# A helical minibinder against a Sinorhizobium/Ensifer transcriptional regulator

The target was a transcriptional regulator protein from the Sinorhizobium/Ensifer group, possibly a single domain of it. All structures and outcomes described here were computed, and none was tested by experiment.

Target sequence: MKEPERRGGRAVAVDRNPDAGTIRQASRARSNFSCDPSPVGRAPIMVWGSRPKNLQTVINVAANLFLAPDVPVMAKYVAGKIFHTLMKPSSLYSAGGNILPAAEHLAETLAEATRLGGTIGAMADAILAIAPELRWYRSRSGPFASVNFARDHAHASIIGPGGIEDRDDVHIGLTVMGPYSRFPDHRRKFPTAYLPLSRVEVLSDDGDWTVADPGRAFFVEEGREFAMRCTGNPLLLLWCQRTGSEA

Starting binder: SEELEQLLRDLLQEMEDAMRAVREALKRNEAADEDDEENKLTDAQVAFLRNYLMFYGKIYAALQQTVDDDQ

Folding the sequences together gives this model.
């Protein structure tokens, strides 16, 4: 079956930012950061025990990747805002993960990324350490989505709505896809920086599939349609976006 | 572009202000007597703030370099 075509209509629910929502709205964690009404700089210092060490390692390594010299400037800006916002940990944390069919590919993709070594390998090790806590979800699909879409993809929130650290101002997550899978045309509500941890093929407005190798971050403007696919190797993609009402 | 450069400079300023506040908190802790409840930090708080400065200082440097390269 050919998969190079653009199918914007097929992924209608996917484009509506399925990550966004009211999940854990009771987690107004930013208001819970301050136990002491001190000068501006003292509020961030009351975070001991607020963020697990393994999760902080994910943030640290992700920042190295998203802020590397060759990363597109808009991706650096969005990621920089996110990592600055994360200086103030949320007070709301979830325990326990789940399982979805496509998430079974996570171990294989992490093993491949570890073999690449360097910062990509460090990112894989950091994700592996939090993997049992990941809560997987699917993009919504309309009645015309492919029969395999629900089995072939999964997202997990690391930080953000439904994340290990629950908050509503940023969203850092993963996408895993099984081999020979296509994520049809979709759009995100917010500007999003993407960091491949496997080889990813991307189809954008210009109509040509392009290759993003591991570590080749790219940026997608809010509302811009794109598709992605993988071939014999499963896809692993780290992504981050600012969410919420503050721009 | 000029808009993007301004966004980056605004972010750098926000980060600089936050890091300065952390440095001042650490300085007050070093000067504080053991019974100074307002300024004394626990060992865990000190370790967190030192890691904060190291990590977010790297983010600041990377963004500053991006602005410098854009000149």
């Amino acid at each position: 079956m050919k998969e190079p075509e653009r199918r914007g209509g097929r992924a209608v629910a996917v484009d509506r930012n399925p990550d966004a929502g009211t999940i854990r709205q009771a987690s107004r964690a930013r208001s819970n950061f301050s136990c002491d009404p001190s000068p501006v700089g003292r509020a961030p210092i009351m975070v001991w025990g607020s963020r697990p060490k393994n999760l902080q390692t994910v943030i640290n390594v992700a920042a190295n990747l998203f802020l590397a010299p060759d990363v597109p400037v808009m991706a650096k800006y969005v990621a920089g805002k996110i990592f600055h916002t994360l200086m103030k940990p949320s007070s709301l944390y979830s325990a326990g993960g789940n399982i979805l069919p496509a998430a079974e590919h996570l171990a294989e993709t992490l093993a491949e990324a570890t073999r690449l070594g360097g910062t990509i390998g460090a990112m894989a090790d950091a994700i592996l350490a939090i993997a049992p806590e990941l809560r997987w979800y699917r993009s919504r699909s309309g009645p015309f989505a492919s029969v395999n879409f629900a089995r072939d993809h999964a997202h997990a929130s690391i930080i953000g709505p439904g994340g290990i650290e629950d908050r509503d101002d940023v969203h850092i997550g993963l996408t895993v896809m099984g081999p020979y899978s296509r994520f049809p045309d979709h759009r995100r509500k917010f500007p999003t920086a993407y960091l491949p941890l496997s080889r990813v093929e991307v189809l954008s407005d210009d109509g040509d599939w392009t290759v993003a190798d591991p570590g080749r971050a790219f940026f997608v403007e809010e509302g811009r349609e794109f598709a992605m696919r993988c071939t014999g190797n499963p896809l692993l993609l780290l992504w981050c976006q600012r969410t919420g009402s503050e721009a | 572009s000029e808009e993007l450069e301004q966004l980056l400079r605004d972010l750098l300023q926000e980060m600089e202000d936050a890091m300065r506040a952390v440095r001042e908190a650490l300085k007050r802790n070093e000067a504080a007597d053991e019974d100074d409840e307002e300024n004394k930090l626990t060992d865990a708080q000190v370790a967190f703030l030192r890691n904060y400065l190291m990590f977010y200082g790297k983010i600041y440097a990377a963004l500053q370099q991006t602005v410098d390269d854009d000149q």

The 71-residue binder rested two helices on the target. Along the first, Leu4, Leu7, Leu8 and Leu11 gathered around target Tyr77, Glu14 formed a salt bridge with target Lys81, and Met15 met target His84. The second ran from Phe48 and Leu49, beside target Val47 and Ile45, to Thr66, which hydrogen-bonded to target Lys76.

Each variant was made from and compared with the reference, the best design up to that point.

## Phe55Lys

Lysine replaced binder Phe55, whose ring lay against target Ile59, Asn60 and Ala63. Predicted affinity was far lower, and no reliable complex emerged. A flexible, charged side chain probably suited this largely nonpolar patch poorly.

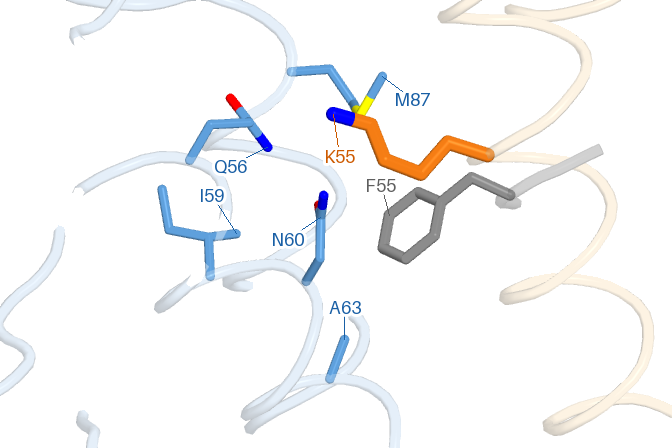
Phe55Lys, with the old side chain in gray, the new in orange, and target residues including Ile59, Asn60 and Ala63 in blue. Dashes in these pictures mark polar contacts in a single prediction; the discussion ignores those that don't recur across predictions.

## Leu11His/Phe55Met

Methionine was placed at binder position 55, and histidine replaced Leu11, which touched target Tyr77, Gly80, Lys81 and His84. The variant was predicted to bind more weakly. In a shifted pose, His11 lacked the contact with target His84, and Met55 that with target Ile59. Binder Leu4 and Met15 also lost packing, and the losses apparently outweighed gains such as a hydrogen bond to target Asn60.

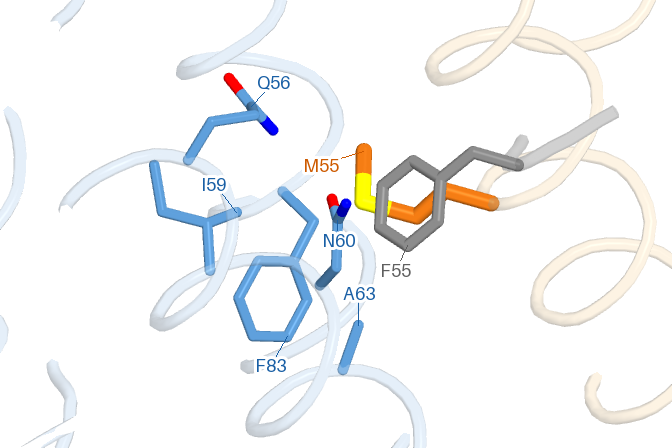
Phe55Met beside target Ile59, Asn60 and Ala63.

## Leu7Ile/Ile59Leu

Binder Leu7, against target Tyr77, and binder Ile59, against target Leu67 and Phe83, were each exchanged for an isomer. The pair was predicted to be severely damaging, leaving no dependable pose. Since size and hydrophobicity were preserved, branching may have mattered at one or both sites.

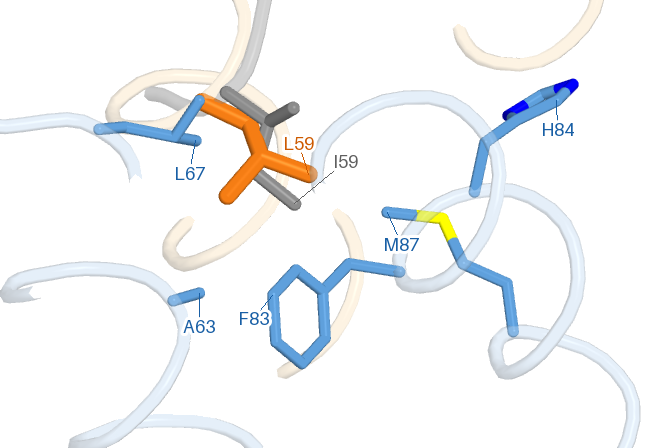
Ile59Leu near target Leu67 and Phe83.

## Glu5Ile/Tyr56Asp

Binder Glu5, on the first helix, had no lasting target contact, while Tyr56, on the second, leaned on target Met87. Changing them to isoleucine and aspartate was predicted to strengthen binding, and this variant became the reference. The binder shifted, and Asp56 hydrogen-bonded to target His84 while still touching Met87. Ile5 stayed out of contact, so the new bond was the likelier cause, although neither mutation was tested alone.

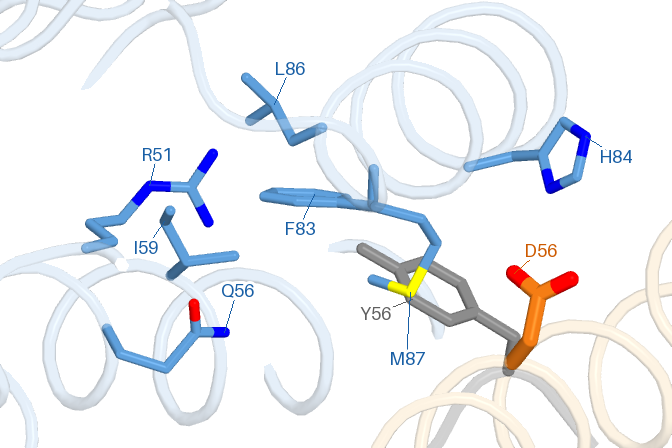
Tyr56Asp with target Phe83, His84 and Met87.

## Phe48Val/Phe55Gln

Two binder rings were removed: Phe48, now against target loop residues Trp48 and Pro89, and Phe55, against target Ile59, Asn60, Ala63 and Met87. Predicted affinity was lower. Of these partners, Val48 kept only Trp48 and Gln55 only Met87, suggesting that the smaller side chains covered too little surface.

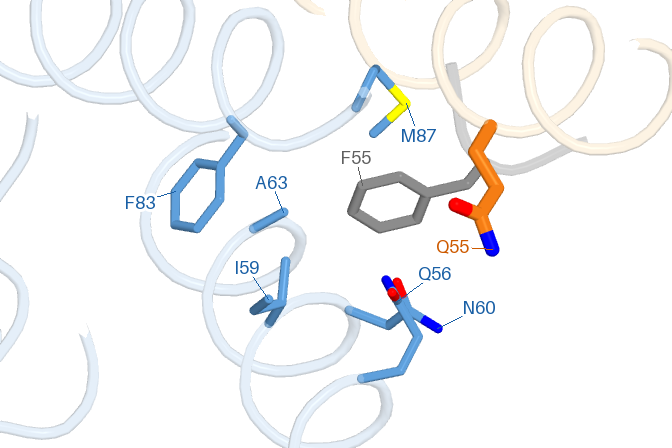
Phe55Gln among target Ile59, Asn60, Ala63 and Met87.

## Tyr52Met/Thr66Trp

Methionine replaced binder Tyr52, a partner of target Met87, and tryptophan replaced Thr66, which touched target Val73 and hydrogen-bonded to Lys76. Binding was predicted to weaken sharply, and the binder could not be placed with confidence. Crowding at position 66, or loss of its hydroxyl or of the ring at 52, could have been responsible.

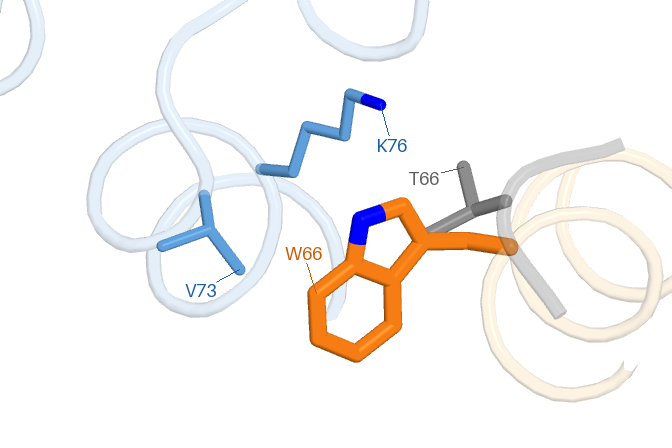
Thr66Trp next to target Val73 and Lys76.

## Ala25Pro

Binder Ala25, late in the first helix and without a steady target partner, became proline. The mutation was predicted to be tolerated, with about the same affinity, and was not kept. Pro25 made no steady contact either. Proline usually disturbs helices, but any distortion here may have spared the binding face.

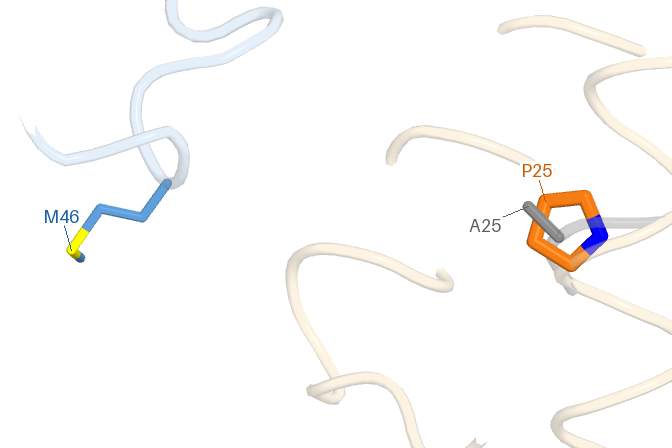
Ala25Pro with target Met46.

## Thr66Val

Valine put a methyl group in place of the hydroxyl of binder Thr66, beside target Val73 and Lys76. This was predicted to weaken binding. Val66 still touched both residues, but the hydrogen bond to Lys76 disappeared and the pose moved. Because the two side chains are so alike in shape, the comparison pointed to the hydroxyl as useful.

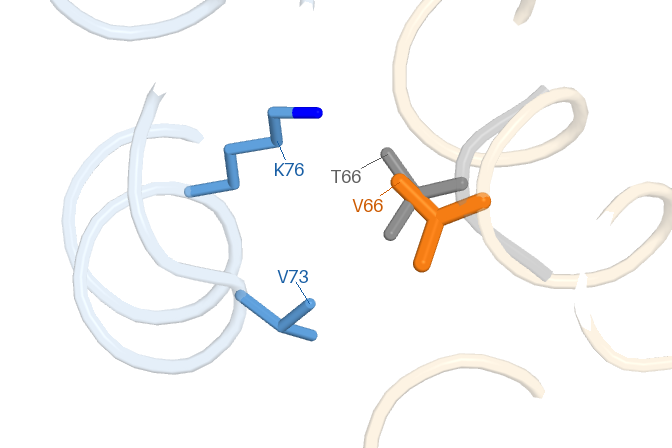
Thr66Val by target Val73 and Lys76, with the old binder laid onto the new pose.

## Val22Leu/Tyr52Phe

Binder Val22, touching target Ile45, was enlarged, and Tyr52, on target Met87, lost its hydroxyl. The variant was predicted to bind far more weakly and gave no trustworthy pose. Leucine may have crowded its site, or the hydroxyl may have mattered, but the earlier contacts did not explain so large a loss.

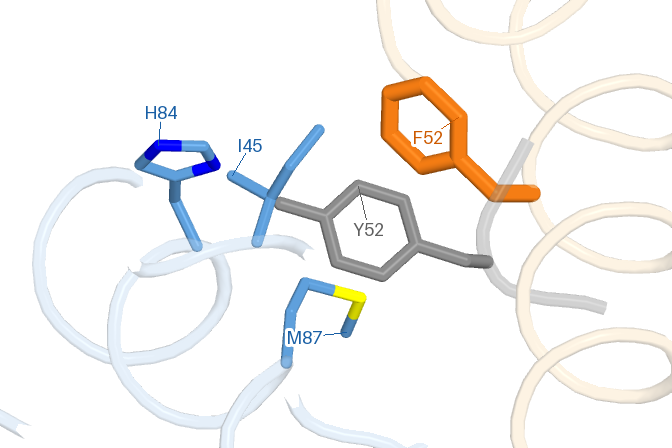
Tyr52Phe laid onto the reference pose, with target Ile45, His84 and Met87.

## Leu4Ile/Leu49Ile

Isoleucine replaced binder Leu4, against target Val73 and Met74, and Leu49, against target Trp48. Predicted affinity fell steeply, with no convincing arrangement of the complex. Isoleucine branches closer to the backbone and may have fitted one or both helical sites less well.

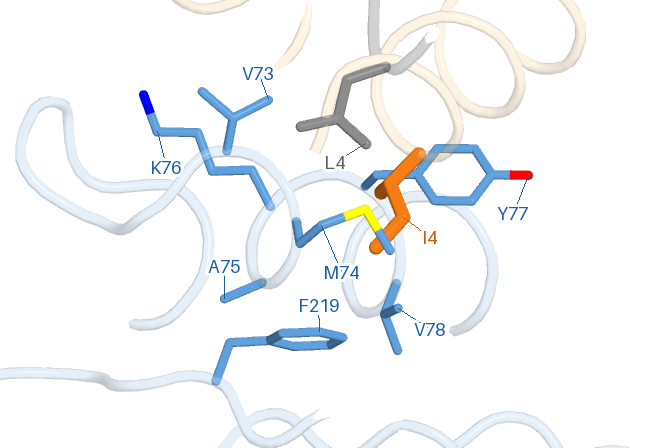
Leu4Ile laid onto the reference pose, near target Val73, Met74 and Tyr77.

## Leu49Pro/Ile59Arg

In the binder's second helix, Leu49, on target Trp48, became proline, and Ile59, on target Leu67 and Phe83, became arginine. The combination was predicted to be highly damaging, and its placement was uncertain. Proline could have disrupted the helix, while arginine would have brought charge to a hydrophobic patch.

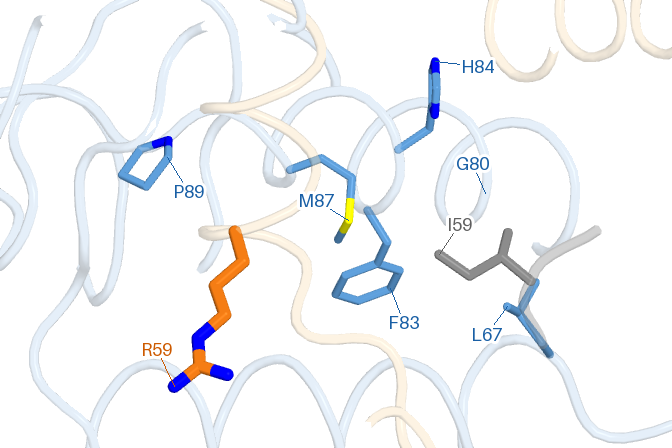
Ile59Arg laid onto the reference pose, facing target Leu67 and Phe83.

## Ala18Glu/Phe48Trp

Binder Ala18, which only grazed target His84, and Phe48, on target Trp48 and Pro89, both grew larger. The variant was predicted to bind more weakly. Yet Glu18 met target His84 and formed a salt bridge with Lys88, while the new tryptophan touched target Met87, Lys88 and Pro89 and hydrogen-bonded to the Gly49 backbone. The pose shifted and binder Glu14 left target His84, but the contacts offered no clear explanation.

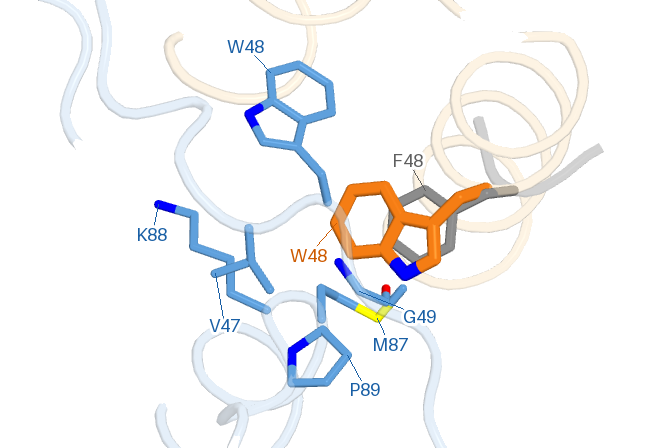
Phe48Trp among target Trp48, Gly49, Met87, Lys88 and Pro89.

## Asp56Glu/Ile59Tyr

Binder Asp56, hydrogen-bonded to target His84, was lengthened, and Ile59, on target Leu67 and Phe83, became aromatic. Predicted affinity was higher, and both mutations entered the reference. Glu56 kept the hydrogen bond, and Tyr59 additionally reached target Ala63 and Met87. As the binder moved, its Leu11 regained target His84, while its Phe55 left target Ile59 and Ala63. Broader coverage by the tyrosine plausibly helped, though the mutations arrived together.

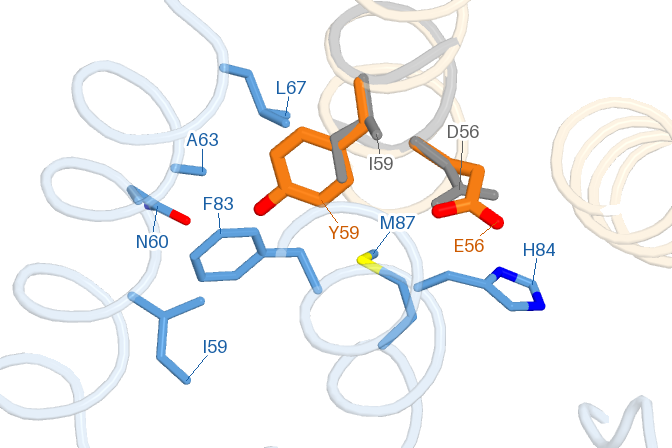
Ile59Tyr and Asp56Glu with target Ala63, Leu67, Phe83, His84 and Met87, the old binder laid onto the new pose.

## Gln45Glu/Arg50Tyr

Glutamate and tyrosine replaced Gln45 and Arg50, second-helix binder residues with no persistent target contact. Much weaker binding was predicted, without a credible pose. Direct contacts did not account for this; the added negative charge or a change in the binder's own stability might have.

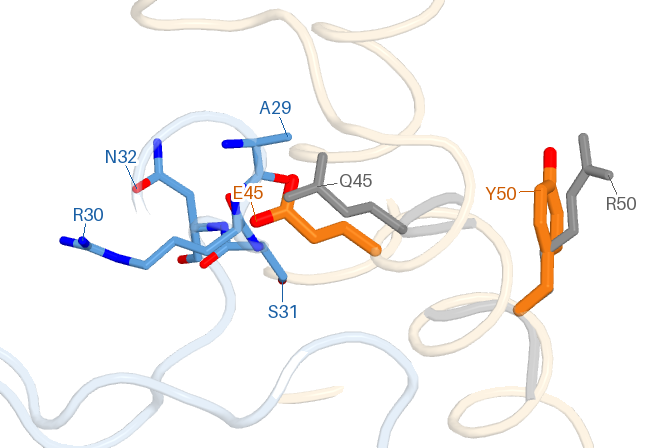
Gln45Glu and Arg50Tyr laid onto the reference pose, with target Ala29, Arg30, Ser31 and Asn32.

## Ala44Glu/Glu56Asp

Binder Ala44, which lacked a regular target partner, became glutamate, and Glu56, bonded to target His84, returned to aspartate. Predicted affinity was essentially unchanged, and the reference stood. Glu44 merely brushed target Trp48, and Asp56 held the hydrogen bond in a shifted pose. Either acid seemed adequate at position 56, which suggested that Tyr59 had supplied the earlier gain.

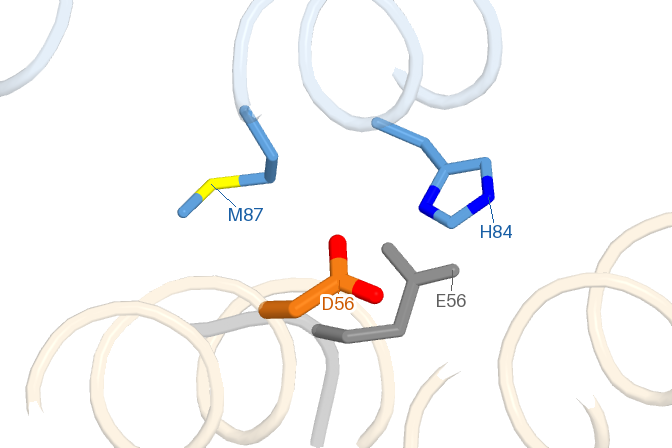
Glu56Asp beside target His84 and Met87.

## Ala44Lys/Phe48Tyr

Lysine was placed at binder position 44, and Phe48, then touching target Pro89, gained a hydroxyl. The pair was predicted to be tolerated without advantage and was not carried forward. Lys44 skimmed target Trp48, while Tyr48 lay against target Met46 and Trp48 and hydrogen-bonded to the Met87 backbone. The ring appeared to trade one set of contacts for a comparable one.

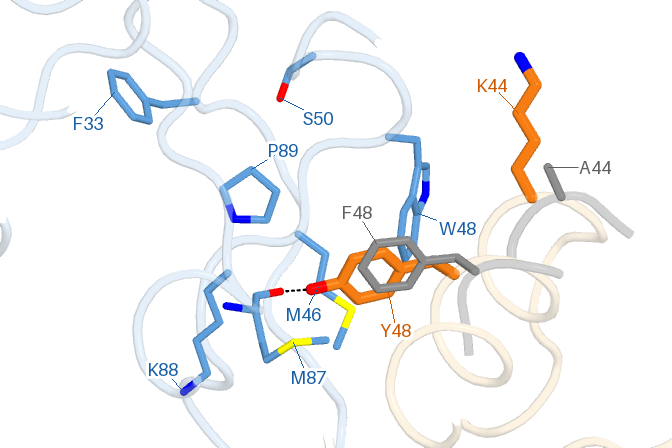
Phe48Tyr and Ala44Lys near target Met46, Trp48, Met87 and Pro89.

## Ala18Asn/Leu63Glu

Asparagine replaced binder Ala18, at the edge of target His84, and glutamate replaced Leu63, which rested on target Lys76. The mutations were predicted to weaken binding greatly, and no reliable pose remained. Leucine may have been using the lysine's hydrocarbon stem, which an acid would cover poorly, although Asn18 could also have contributed.

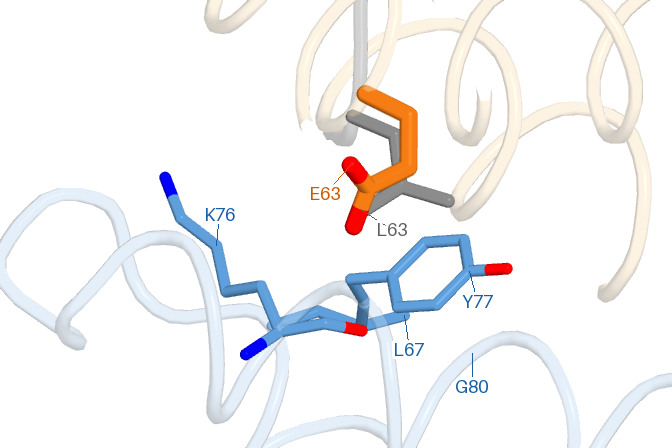
Leu63Glu with target Leu67, Lys76, Tyr77 and Gly80.

## Leu4Glu

Leu4, near the binder's amino terminus and by then touching only target Met74, became glutamate. The variant was predicted to bind more tightly and became the reference. Glu4 kept that contact, and a shift brought binder Leu7 onto Met74 as well. This added packing may have helped, as may the favorable interaction of an acid with the amino end of a helix.

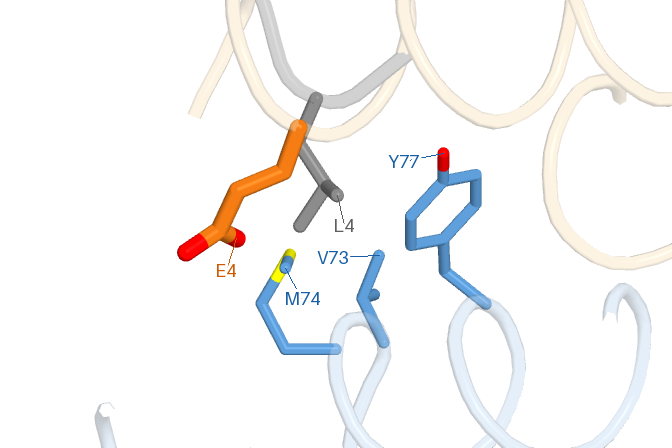
Leu4Glu beside target Val73, Met74 and Tyr77.

## The design carrying Leu4Glu/Glu5Ile/Tyr56Glu/Ile59Tyr

This last reference was the best of the series. Its predicted affinity was far higher than that of the start, and its interface was modelled with confidence.

Final binder: SEEEIQLLRDLLQEMEDAMRAVREALKRNEAADEDDEENKLTDAQVAFLRNYLMFEGKYYAALQQTVDDDQ

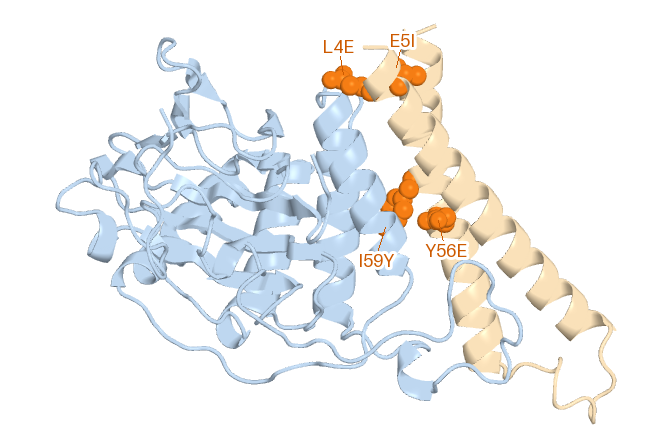
The final complex, with the target in pale blue, the binder in pale orange, and side chains that differ from the start as orange spheres.

## What the target wanted from a binder

On the binder's first helix, the predictions favored leucines at 7, 8 and 11 around target Tyr77, with glutamate preferred to leucine at 4. Binder Glu14 and Met15 met target Lys81 and His84 but were never varied.

On the second helix, they favored aromatic side chains at 48, by target Trp48 and Pro89, and at 55, by target Asn60 and Met87. They also favored tyrosines at 52, on target Phe33 and Met87, and at 59, over target Ala63, Leu67 and Phe83. Leucines at 49 and 63 completed the packing. The preferred polar partners were an acid at 56 for target His84 and threonine at 66 for target Lys76, while binder Lys58 added a hydrogen bond to target Asn64.

The clearest changes to avoid were lysine at 55 and loss of the hydroxyl at 66. Less directly, paired mutations argued against charge at 59 or 63, valine or tryptophan at 48, and proline at 49. Even exchanges between leucine and isoleucine, or changes outside the contact surface, could carry large predicted losses.